Antibody Fv substitutions against ATP synthase subunit delta

The target is the delta subunit of ATP synthase from Acidobacteriota. The site is a mostly helical surface, rich in charged side chains, with a small nonpolar patch.

Target sequence: MSRRVARPYAVALFEVTQREGVPALREIEGHLAAVSELFRHAPELLRVFEVPSVAPAAKRELVNTIAGTLSLRPEAQRMLIALEHHIRMRYLDEVVAFFRELVDRKEGIVRGRVEVPSRPDGEQVAALERALAVALGVRIELDVKVREELLAGFIVRVGSRVFDGSLLAQVRRFAASAAGE

Starting Fv: VH: EVQLQESGPSLVKPSQTLSLTCSVTGDSITSNYWSWIRKFPGNKLEYMGYISYRGNTYYHPSLKSRISITRDTSKNQHYLQLSSVTTEDTATYYCANLFNYYWGEGTLVTVSA VL: DIVLTQSPATLSVTPGDSVSLSCRASQSVELGFHWYQQKSHESPRLLIKYATKLQSGIPSRFSGSGSGTDFTLSINSVETEDFGMYFCQQAYTRPFTFGGGTKLEIK

Structure prediction before any mutation:
């Protein structure tokens, strides 16, 4: 349900900026993600936007202050003003997530998620991404989630597909065999 | 204000690995995209690749088998490694942010036997 | 890869002249296009971002125009500090690429 509310904002922002290319889109994504992170660490700031007794001018001034402090691009600032105007600031996280998906699609990237019992190093993640790219025929970027309740192994999720440790081990053995062990 | 500074050896022998460090001040490397660019003799510029604020990398396809960009968030540094260098890798190496608003001073690396 | 062709390779002018530097892309890069200046022994400096947007701190005598495949950097009334190399870059489609440069030199 929150994606349905967030989608129009993300699409509008994407359409306004896509002609500038992927780096510009990633800059805006990063700016909005920084605001989202600010609200995670200081949730009282987010709640100000939902208090009816706070004047709209005061809410807009808060947006302008955040934008100045974080040196936001004008497009990001205008997005925040739009969310403030429609009393939808609480959906910012979903807007960022959907916007990222749009930019990923423009780059031809498929994002996946790997759940592990302890945080792997970057080379372990890169090796897994390479193996999945060979197996799936697309560029894969993995987000790491640590799940300490996993005693061993790992789970990779790409779209609706799920790979467990034994399945990925088979993919790795195939890739190694093809490279001429 | 954001400042970037490259450091590393200025002379590397063929077949070795070129290793450079970019030190960033005035911004966190977890809040931006950070890239490496090199300038060859004759003024040819090449965009080598970048690392995202989430640690994901992109590499120029011609370098993909030899390049690694990594980071150490506790030191606010990112790193370039280029393996199996030849004299054709002689260049001035710059670190920059992805949007190229900020450039390091550059460091000349000569690959010579 | 998208090839950027800069012309002319060298442009000799007298301070006070107005000049235009050209960069042509082998396919459309929309507005993902930038201009840099590099003086001797300095790092590149961003002048114009996204084809037409003047970077903060850059004098207003610099301007950019174009979209798609044909881009122009204009300098109105060249000053002595403007001599050096000028590079175009596309950052629309990976791999990101640079032009070969135009040298702006004193006549």
């Amino acid at each position: 349900m929150s994606r349905r509310v967030a989608r129009p904002y993300a699409v509008a922002l994407f359409e306004v900026t896509q002609r500038e290319g992927v780096p510009a889109l990633r800059e805006i994504e990063g700016h909005l993600a920084a605001v989202s992170e600010l609200f995670r660490h200081a949730p009282e700031l987010l709640r100000v936007f939902e208090v009816p007794s706070v004047a709209p001018a005061a809410k807009r001034e808060l947006v302008n202050t955040i934008a100045g402090t974080l040196s936001l691009r004008p497009e990001a600032q205008r997005m925040l003003i739009a969310l403030e105007h429609h009393i939808r600031m609480r959906y910012l996280d979903e807007v960022v997530a959907f916007f990222r998906e749009l930019v990923d699609r423009k780059e031809g990237i498929v994002r996946g998620r790997v759940e592990v019992p302890s945080r792997p190093d970057g080379e372990q993640v890169a090796a897994l991404e390479r193996a999945l790219a060979v197996a799936l025929g697309v560029r894969i970027e993995l987000d790491v989630k640590v799940r300490e309740e996993l005693l061993a192994g790992f789970i990779v999720r790409v779209g609706s597909r799920v790979f467990d440790g034994s399945l990925l081990a088979q993919v790795r053995r195939f890739a190694a065999s093809a490279a001429g062990e | 204000e954001v400042q970037l500074q490259e450091s590393g050896p200025s002379l590397v022998k063929p077949s070795q690995t070129l290793s450079l460090t970019c030190s960033v001040t005035g911004d966190s490397i977890t809040s931006n995209y950070w890239s490496w660019i090199r300038k060859f003799p004759g003024n040819k510029l090449e965009y080598m690749g970048y690392i995202s604020y989430r640690g994901n990398t992109y590499y120029h396809p011609s370098l993909k088998s030899r390049i690694s960009i990594t980071r150490d968030t506790s030191k606010n540094q990112h790193y370039l490694q280029l393996s199996s260098v030849t004299t054709e890798d002689t260049a001035t190496y710059y670190c920059a942010n992805l949007f190229n608003y900020y450039w390091g001073e550059g460091t000349l690396v000569t690959v010579s036997a | 890869d998208i090839v950027l062709t800069q012309s002319p390779a060298t442009l000799s002018v007298t301070p006070g002249d107005s000049v235009s530097l050209s960069c042509r892309a082998s396919q459309s890069v929309e507005l993902g296009f930038h201009w840099y200046q590099q003086k001797s022994h300095e790092s590149p400096r961003l002048l114009i971002k996204y084809a037409t947007k003047l970077q903060s701190g850059i004098p207003s005598r610099f301007s950019g125009s174009g979209s798609g495949t044909d881009f122009t950097l204009s300098i109105n009334s060249v000053e002595t500090e403007d001599f050096g190399m000028y590079f175009c870059q596309q950052a629309y489609t990976r791999p990101f690429t640079f032009g070969g440069g135009t040298k702006l030199e004193i006549k």

Binder residues carry H: (heavy chain) or L: (light chain) and are numbered sequentially along each chain, not by an antibody scheme; target residues have no prefix. Every structure and outcome here comes from computation, with no assay behind it. Each mutant is made from, and compared with, the best design so far, called the reference.

1. Introduced into the binder, H:Arg54→Trp + L:Gly32→Arg gives a much lower predicted affinity. H:Arg54 forms a salt bridge with Asp143, which tryptophan cannot keep, and L:Gly32 sits beside Arg19 and Glu20, where arginine may lack room. The mutant cannot be placed reliably on the target, so both explanations are tentative.

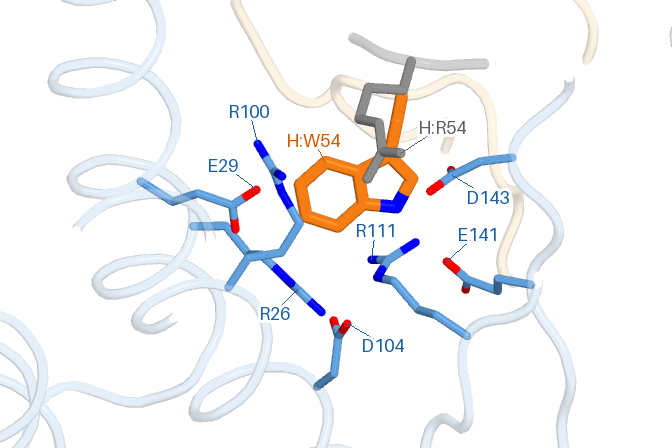
H:Arg54→Trp overlaid on the reference pose, with the old side chain gray, the new one orange and target residues, including Arg100, Arg111 and Asp143, blue. Dashes in these pictures mark polar contacts in a single prediction; the text counts only contacts that most of the models share.

2. The predicted effect of L:Lys53→Ile + L:Tyr92→Asp on binding is a large reduction. In the reference, L:Lys53 pairs with Glu20, while L:Tyr92 lies against Arg19 and Gly21 and hydrogen-bonds to Lys106. No dependable complex emerges, plausibly because both a charge pair and a broad aromatic surface are removed.

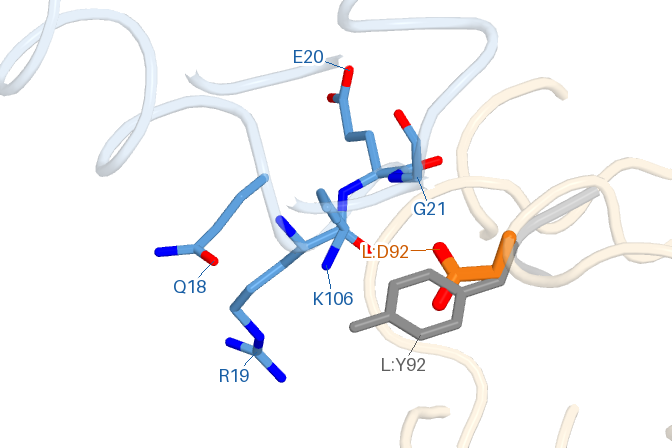
L:Tyr92→Asp overlaid on the reference pose, near Arg19, Gly21 and Lys106.

3. With L:Ala91→Phe, the binder is predicted to grip the target better. Alanine only grazes the stretch from Glu20 to Pro23, whereas phenylalanine rests against Pro23. Aromatic rings suit the nonpolar ring of proline, which probably explains the gain. This mutant becomes the reference.

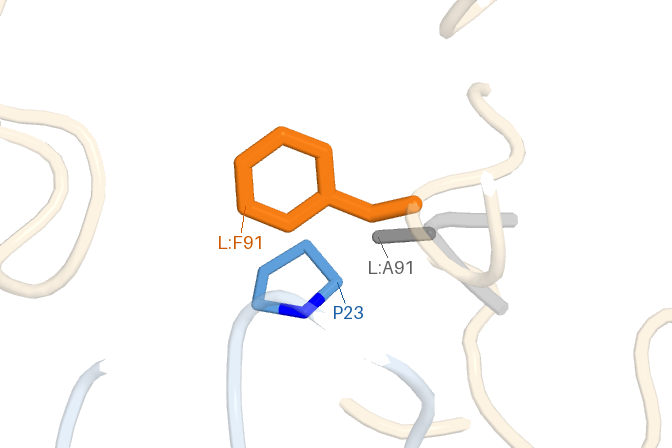
L:Ala91→Phe beside Pro23.

4. Consider L:Lys53→Gln + L:Phe91→Ala, which hurts predicted binding. Glutamine gives up the salt bridge to Glu20, and alanine still meets Pro23 but offers less surface. Undoing the previous gain could account for the drop, so the glutamine's share is unclear.

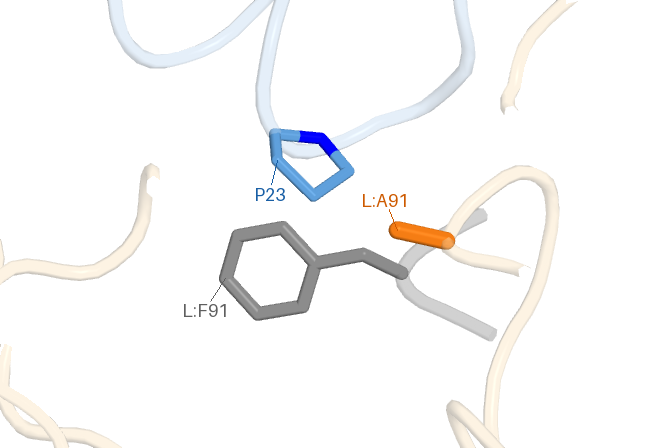
L:Phe91→Ala beside Pro23.

5. Introducing L:Gly32→Glu + L:Tyr50→Trp severely compromises computed affinity. L:Tyr50 normally lies against Glu20 and Ala24, and L:Gly32 skims Arg19 and Glu20. The mutant's placement is uncertain, but glutamate could be repelled by Glu20, and the larger ring may fit poorly.

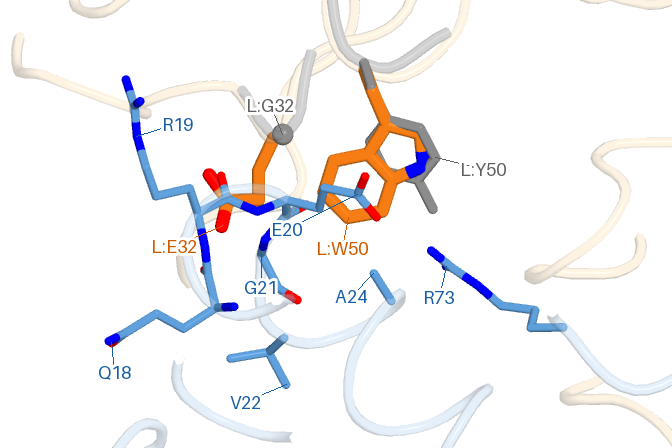
L:Gly32→Glu + L:Tyr50→Trp overlaid on the reference pose, near Arg19, Glu20 and Ala24.

6. Judged against the reference, the effect of H:Tyr53→Glu + L:Glu30→Trp is a steep fall in modelled binding. H:Tyr53 hydrogen-bonds to Glu29 and covers Gly30 and Ala33; L:Glu30 forms a salt bridge with Arg19. No trustworthy structure results, possibly because one substitution sets an acid against Glu29 and the other removes Arg19's counter-charge.

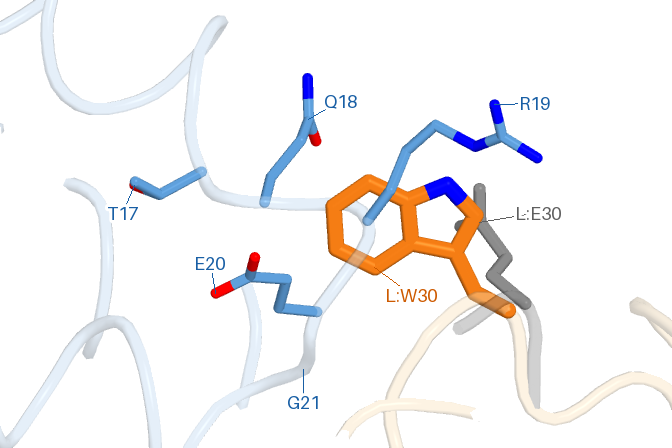
L:Glu30→Trp overlaid on the reference pose, near Gln18, Arg19 and Glu20.

7. With H:Arg54→Asn + L:Leu31→Lys, the predicted grip is far weaker. Asparagine loses the Asp143 salt bridge and hardly reaches Arg100. Lysine keeps the backbone hydrogen bond to Arg19 but not leucine's packing, and its positive charge may be unwelcome beside that arginine.

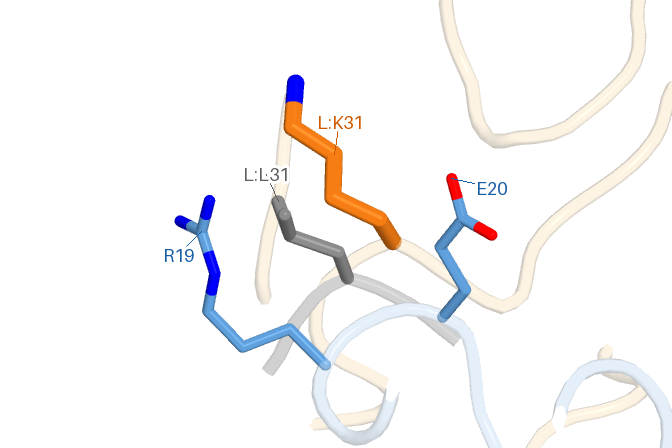
L:Leu31→Lys beside Arg19 and Glu20.

8. Take H:Arg54→Tyr + L:Tyr50→Phe, which greatly hurts predicted binding. The new tyrosine only brushes Glu29, Ala33 and Arg100, and the Asp143 salt bridge is gone. Phenylalanine retains the packing against Glu20 and Ala24. The visible loss is thus in the heavy chain, though the missing light-chain hydroxyl may also matter.

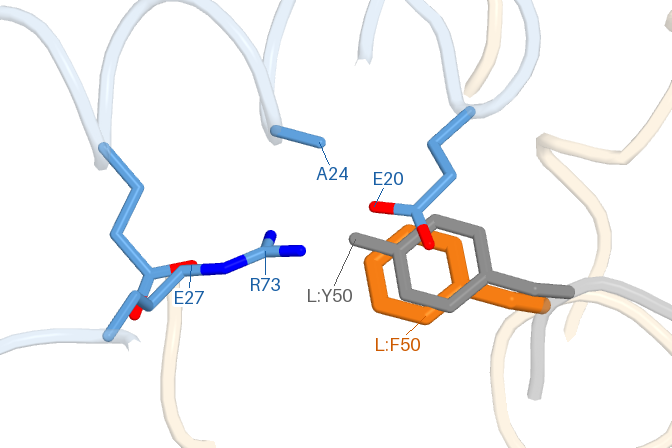
L:Tyr50→Phe with Glu20, Ala24, Glu27 and Arg73.

9. Introduced alone, L:Leu31→Ile leaves predicted affinity about the same. Isoleucine preserves the backbone hydrogen bond and packing with Arg19 and also touches Glu20. Elsewhere, packing lapses between H:Phe99 and Arg26 and between L:Tyr92 and Lys106. A similar aliphatic side chain seems tolerated, but it is not carried forward.

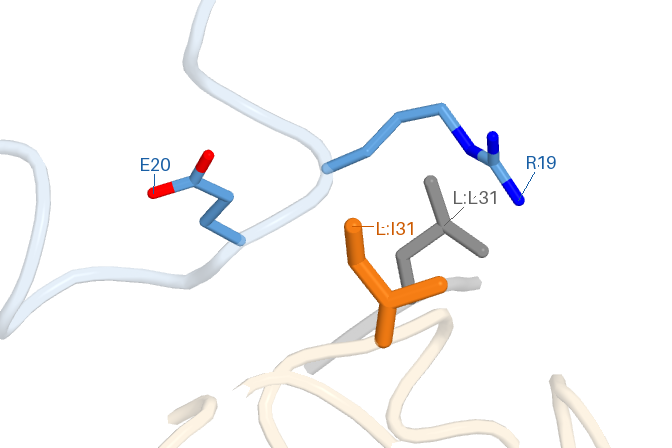
L:Leu31→Ile beside Arg19 and Glu20.

10. The effect of H:Phe99→Ala + L:Leu31→Gly on computed binding is a large reduction. Alanine loses the ring's contact with Arg26 and Glu27, and glycine keeps only the backbone bond to Arg19. The salt bridge from L:Glu30 to Arg19 also disappears. New contacts from H:Tyr53 to Glu29 and H:Tyr101 to Glu27 apparently cannot compensate.

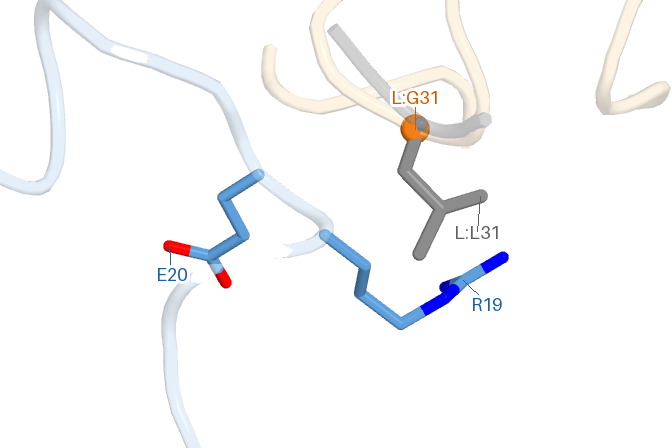
L:Leu31→Gly beside Arg19 and Glu20.

11. With L:Lys53→Asp, the binder is expected to hold the target less well. The Glu20 salt bridge is lost, aspartate finds no lasting partner, and H:Phe99 comes away from Arg26. This single substitution suggests that a positive charge suits the neighbourhood of Glu20 better than a negative one.

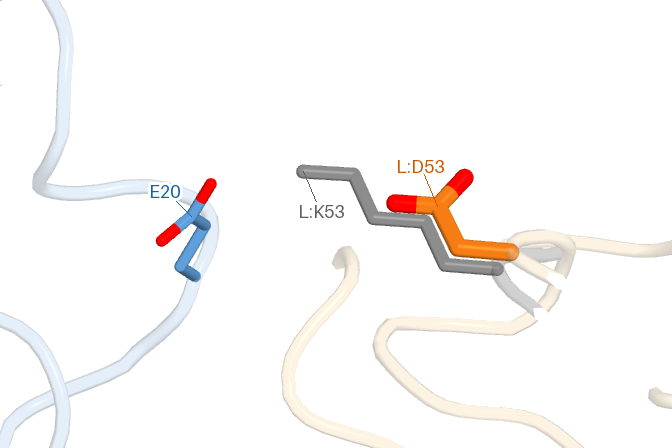
L:Lys53→Asp near Glu20.

12. Consider L:Leu31→Ile + L:Lys53→Pro, which badly hurts predicted binding. No reliable arrangement is found for the complex. Since the isoleucine beside Arg19 is tolerated alone, proline is the likelier cause: it cannot pair with Glu20 as lysine does, and it may distort CDR-L2.

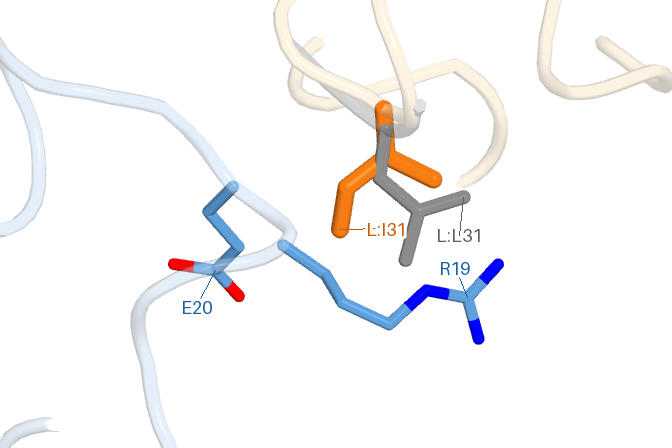
L:Leu31→Ile overlaid on the reference pose, near Arg19 and Glu20.

13. Introduced together, H:Arg54→Asn + H:Tyr59→Pro gives an improved predicted affinity. Asparagine forfeits the Asp143 salt bridge but removes a positive charge near Arg100 and Arg111. Neither tyrosine nor proline at H:59 makes a persistent target contact here. The binder shifts, gaining hydrogen bonds from H:Tyr33 to the Arg26 backbone and from H:Tyr50 to Arg26 and Glu107. Meanwhile, H:Phe99 leaves Arg26, and L:Tyr92 loses hydrogen bonds to Val22 and Lys106. The same asparagine appears in the much poorer mutant 7, so charge relief cannot be credited alone; the repositioning may matter more. This mutant becomes the reference.

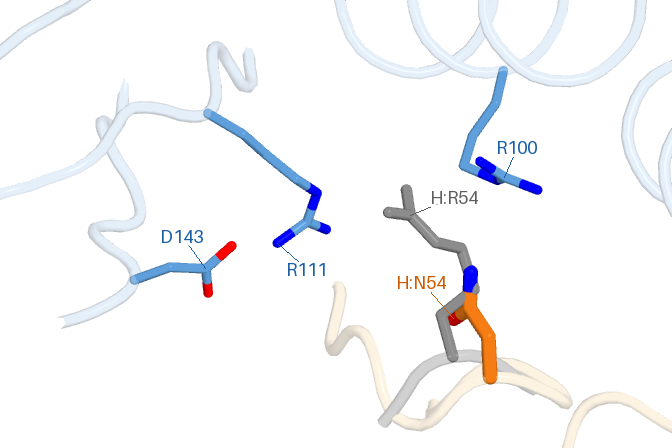
H:Arg54→Asn with Arg100, Arg111 and Asp143.

14. The predicted effect of L:Tyr92→Asp + L:Arg94→Tyr is a sharp reduction in binding. L:Tyr92 lies against Arg19 and Lys106, while L:Arg94 touches Glu107 and Ile109 and hydrogen-bonds to the Glu107 backbone. As in mutant 2, which shares the aspartate, no convincing complex forms. This hints that the L:Tyr92 ring matters, although neither mutant isolates it.

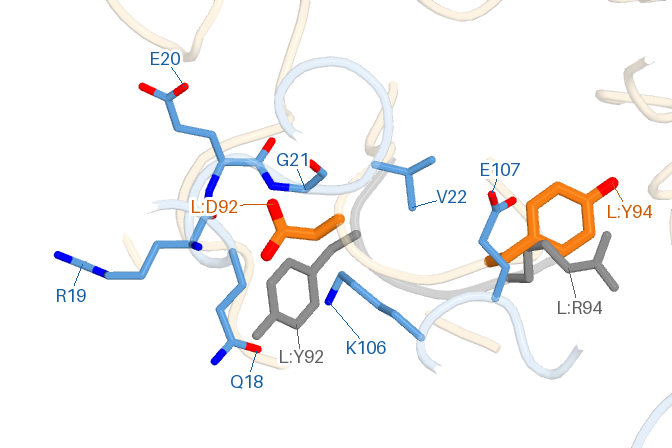
L:Tyr92→Asp + L:Arg94→Tyr overlaid on the reference pose, near Arg19, Lys106 and Glu107.

15. With H:Tyr33→Asp + H:Tyr50→Ala, the modelled grip is far worse. Both tyrosines hydrogen-bond to Arg26, and H:Tyr50 also engages Glu107. The new contacts cannot be established, but such short side chains probably fail to span the same distances.

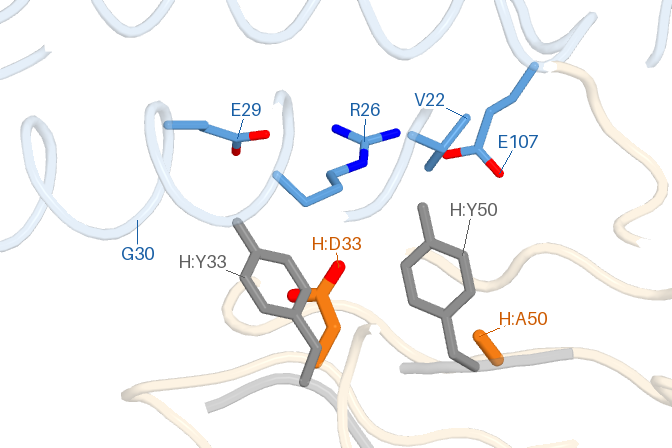
H:Tyr33→Asp + H:Tyr50→Ala overlaid on the reference pose, near Arg26, Glu29 and Glu107.

16. Take H:Leu98→Asp + L:Arg94→His, which helps predicted binding. Leucine rests against Arg26, whereas aspartate has no stable contact. Histidine stays against Glu107 but loses the hydrogen bond and the Ile109 contact, and H:Phe99 moves from Glu27 to Arg26. These contacts do not explain the gain. Both substitutions pass into the new reference.

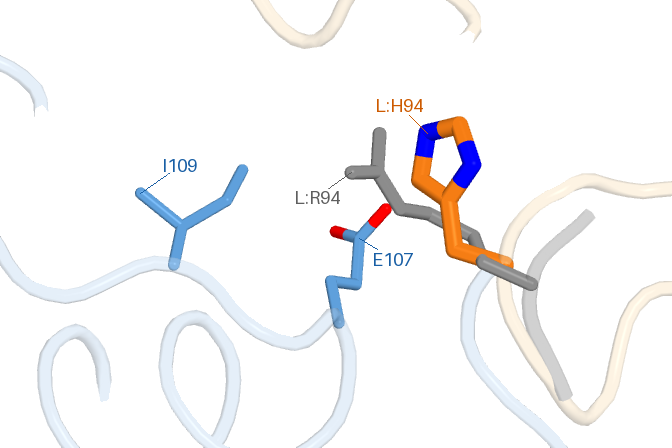
L:Arg94→His beside Glu107 and Ile109.

17. Introduced into the binder, L:His94→Lys gives a greatly compromised predicted affinity. Histidine lies against Glu107, and although lysine looks like a natural partner for that acid, the mutant has no well-defined placement. Arginine is accommodated here in earlier references, so shape may matter more than charge.

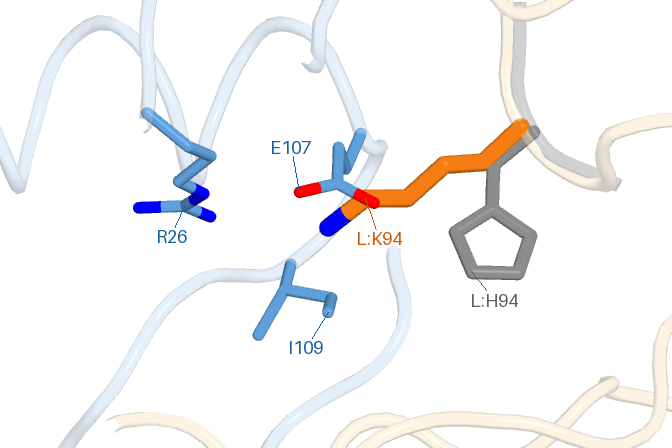
L:His94→Lys overlaid on the reference pose, near Arg26, Glu107 and Ile109.

The best design overall is mutant 16, which carries H:Arg54→Asn + H:Tyr59→Pro + H:Leu98→Asp + L:Ala91→Phe + L:Arg94→His. It is predicted to bind far better than the starting Fv, and its interface is modelled with confidence.

Final Fv: VH: EVQLQESGPSLVKPSQTLSLTCSVTGDSITSNYWSWIRKFPGNKLEYMGYISYNGNTYPHPSLKSRISITRDTSKNQHYLQLSSVTTEDTATYYCANDFNYYWGEGTLVTVSA VL: DIVLTQSPATLSVTPGDSVSLSCRASQSVELGFHWYQQKSHESPRLLIKYATKLQSGIPSRFSGSGSGTDFTLSINSVETEDFGMYFCQQFYTHPFTFGGGTKLEIK

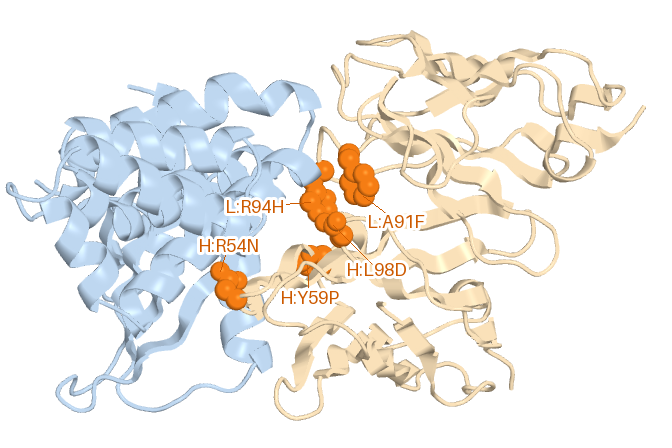
The final complex, with the target pale blue, the binder pale orange and side chains that differ from the start as orange spheres.

Against this target, the predictions favor aromatic cover for the nonpolar Val22 and Pro23 patch, supplied by L:Phe91, L:Phe96 and H:Phe99. Only L:Phe91 has its benefit shown by a single substitution. On the charged surface, they favor tyrosines that both pack and hydrogen-bond: H:Tyr33, H:Tyr50 and H:Tyr58 around Arg26, H:Tyr53 at Glu29 and Arg100, and L:Tyr92 between Arg19 and Lys106. In the final model, H:Asn56 through H:Pro59 extend the interface over Asp104, Ile109, Arg111 and Arg139.

Around Arg19 and Glu20, the favored set is an acid at L:30, leucine or isoleucine at L:31, glycine at L:32 and tyrosine at L:50. Lysine is preferred to aspartate at L:53, although its salt bridge is absent from the final model, and histidine is preferred to lysine at L:94, facing Glu107. Paired substitutions suggest, less firmly, avoiding new acids beside Glu20 or Glu29 and small side chains in place of the interface aromatics.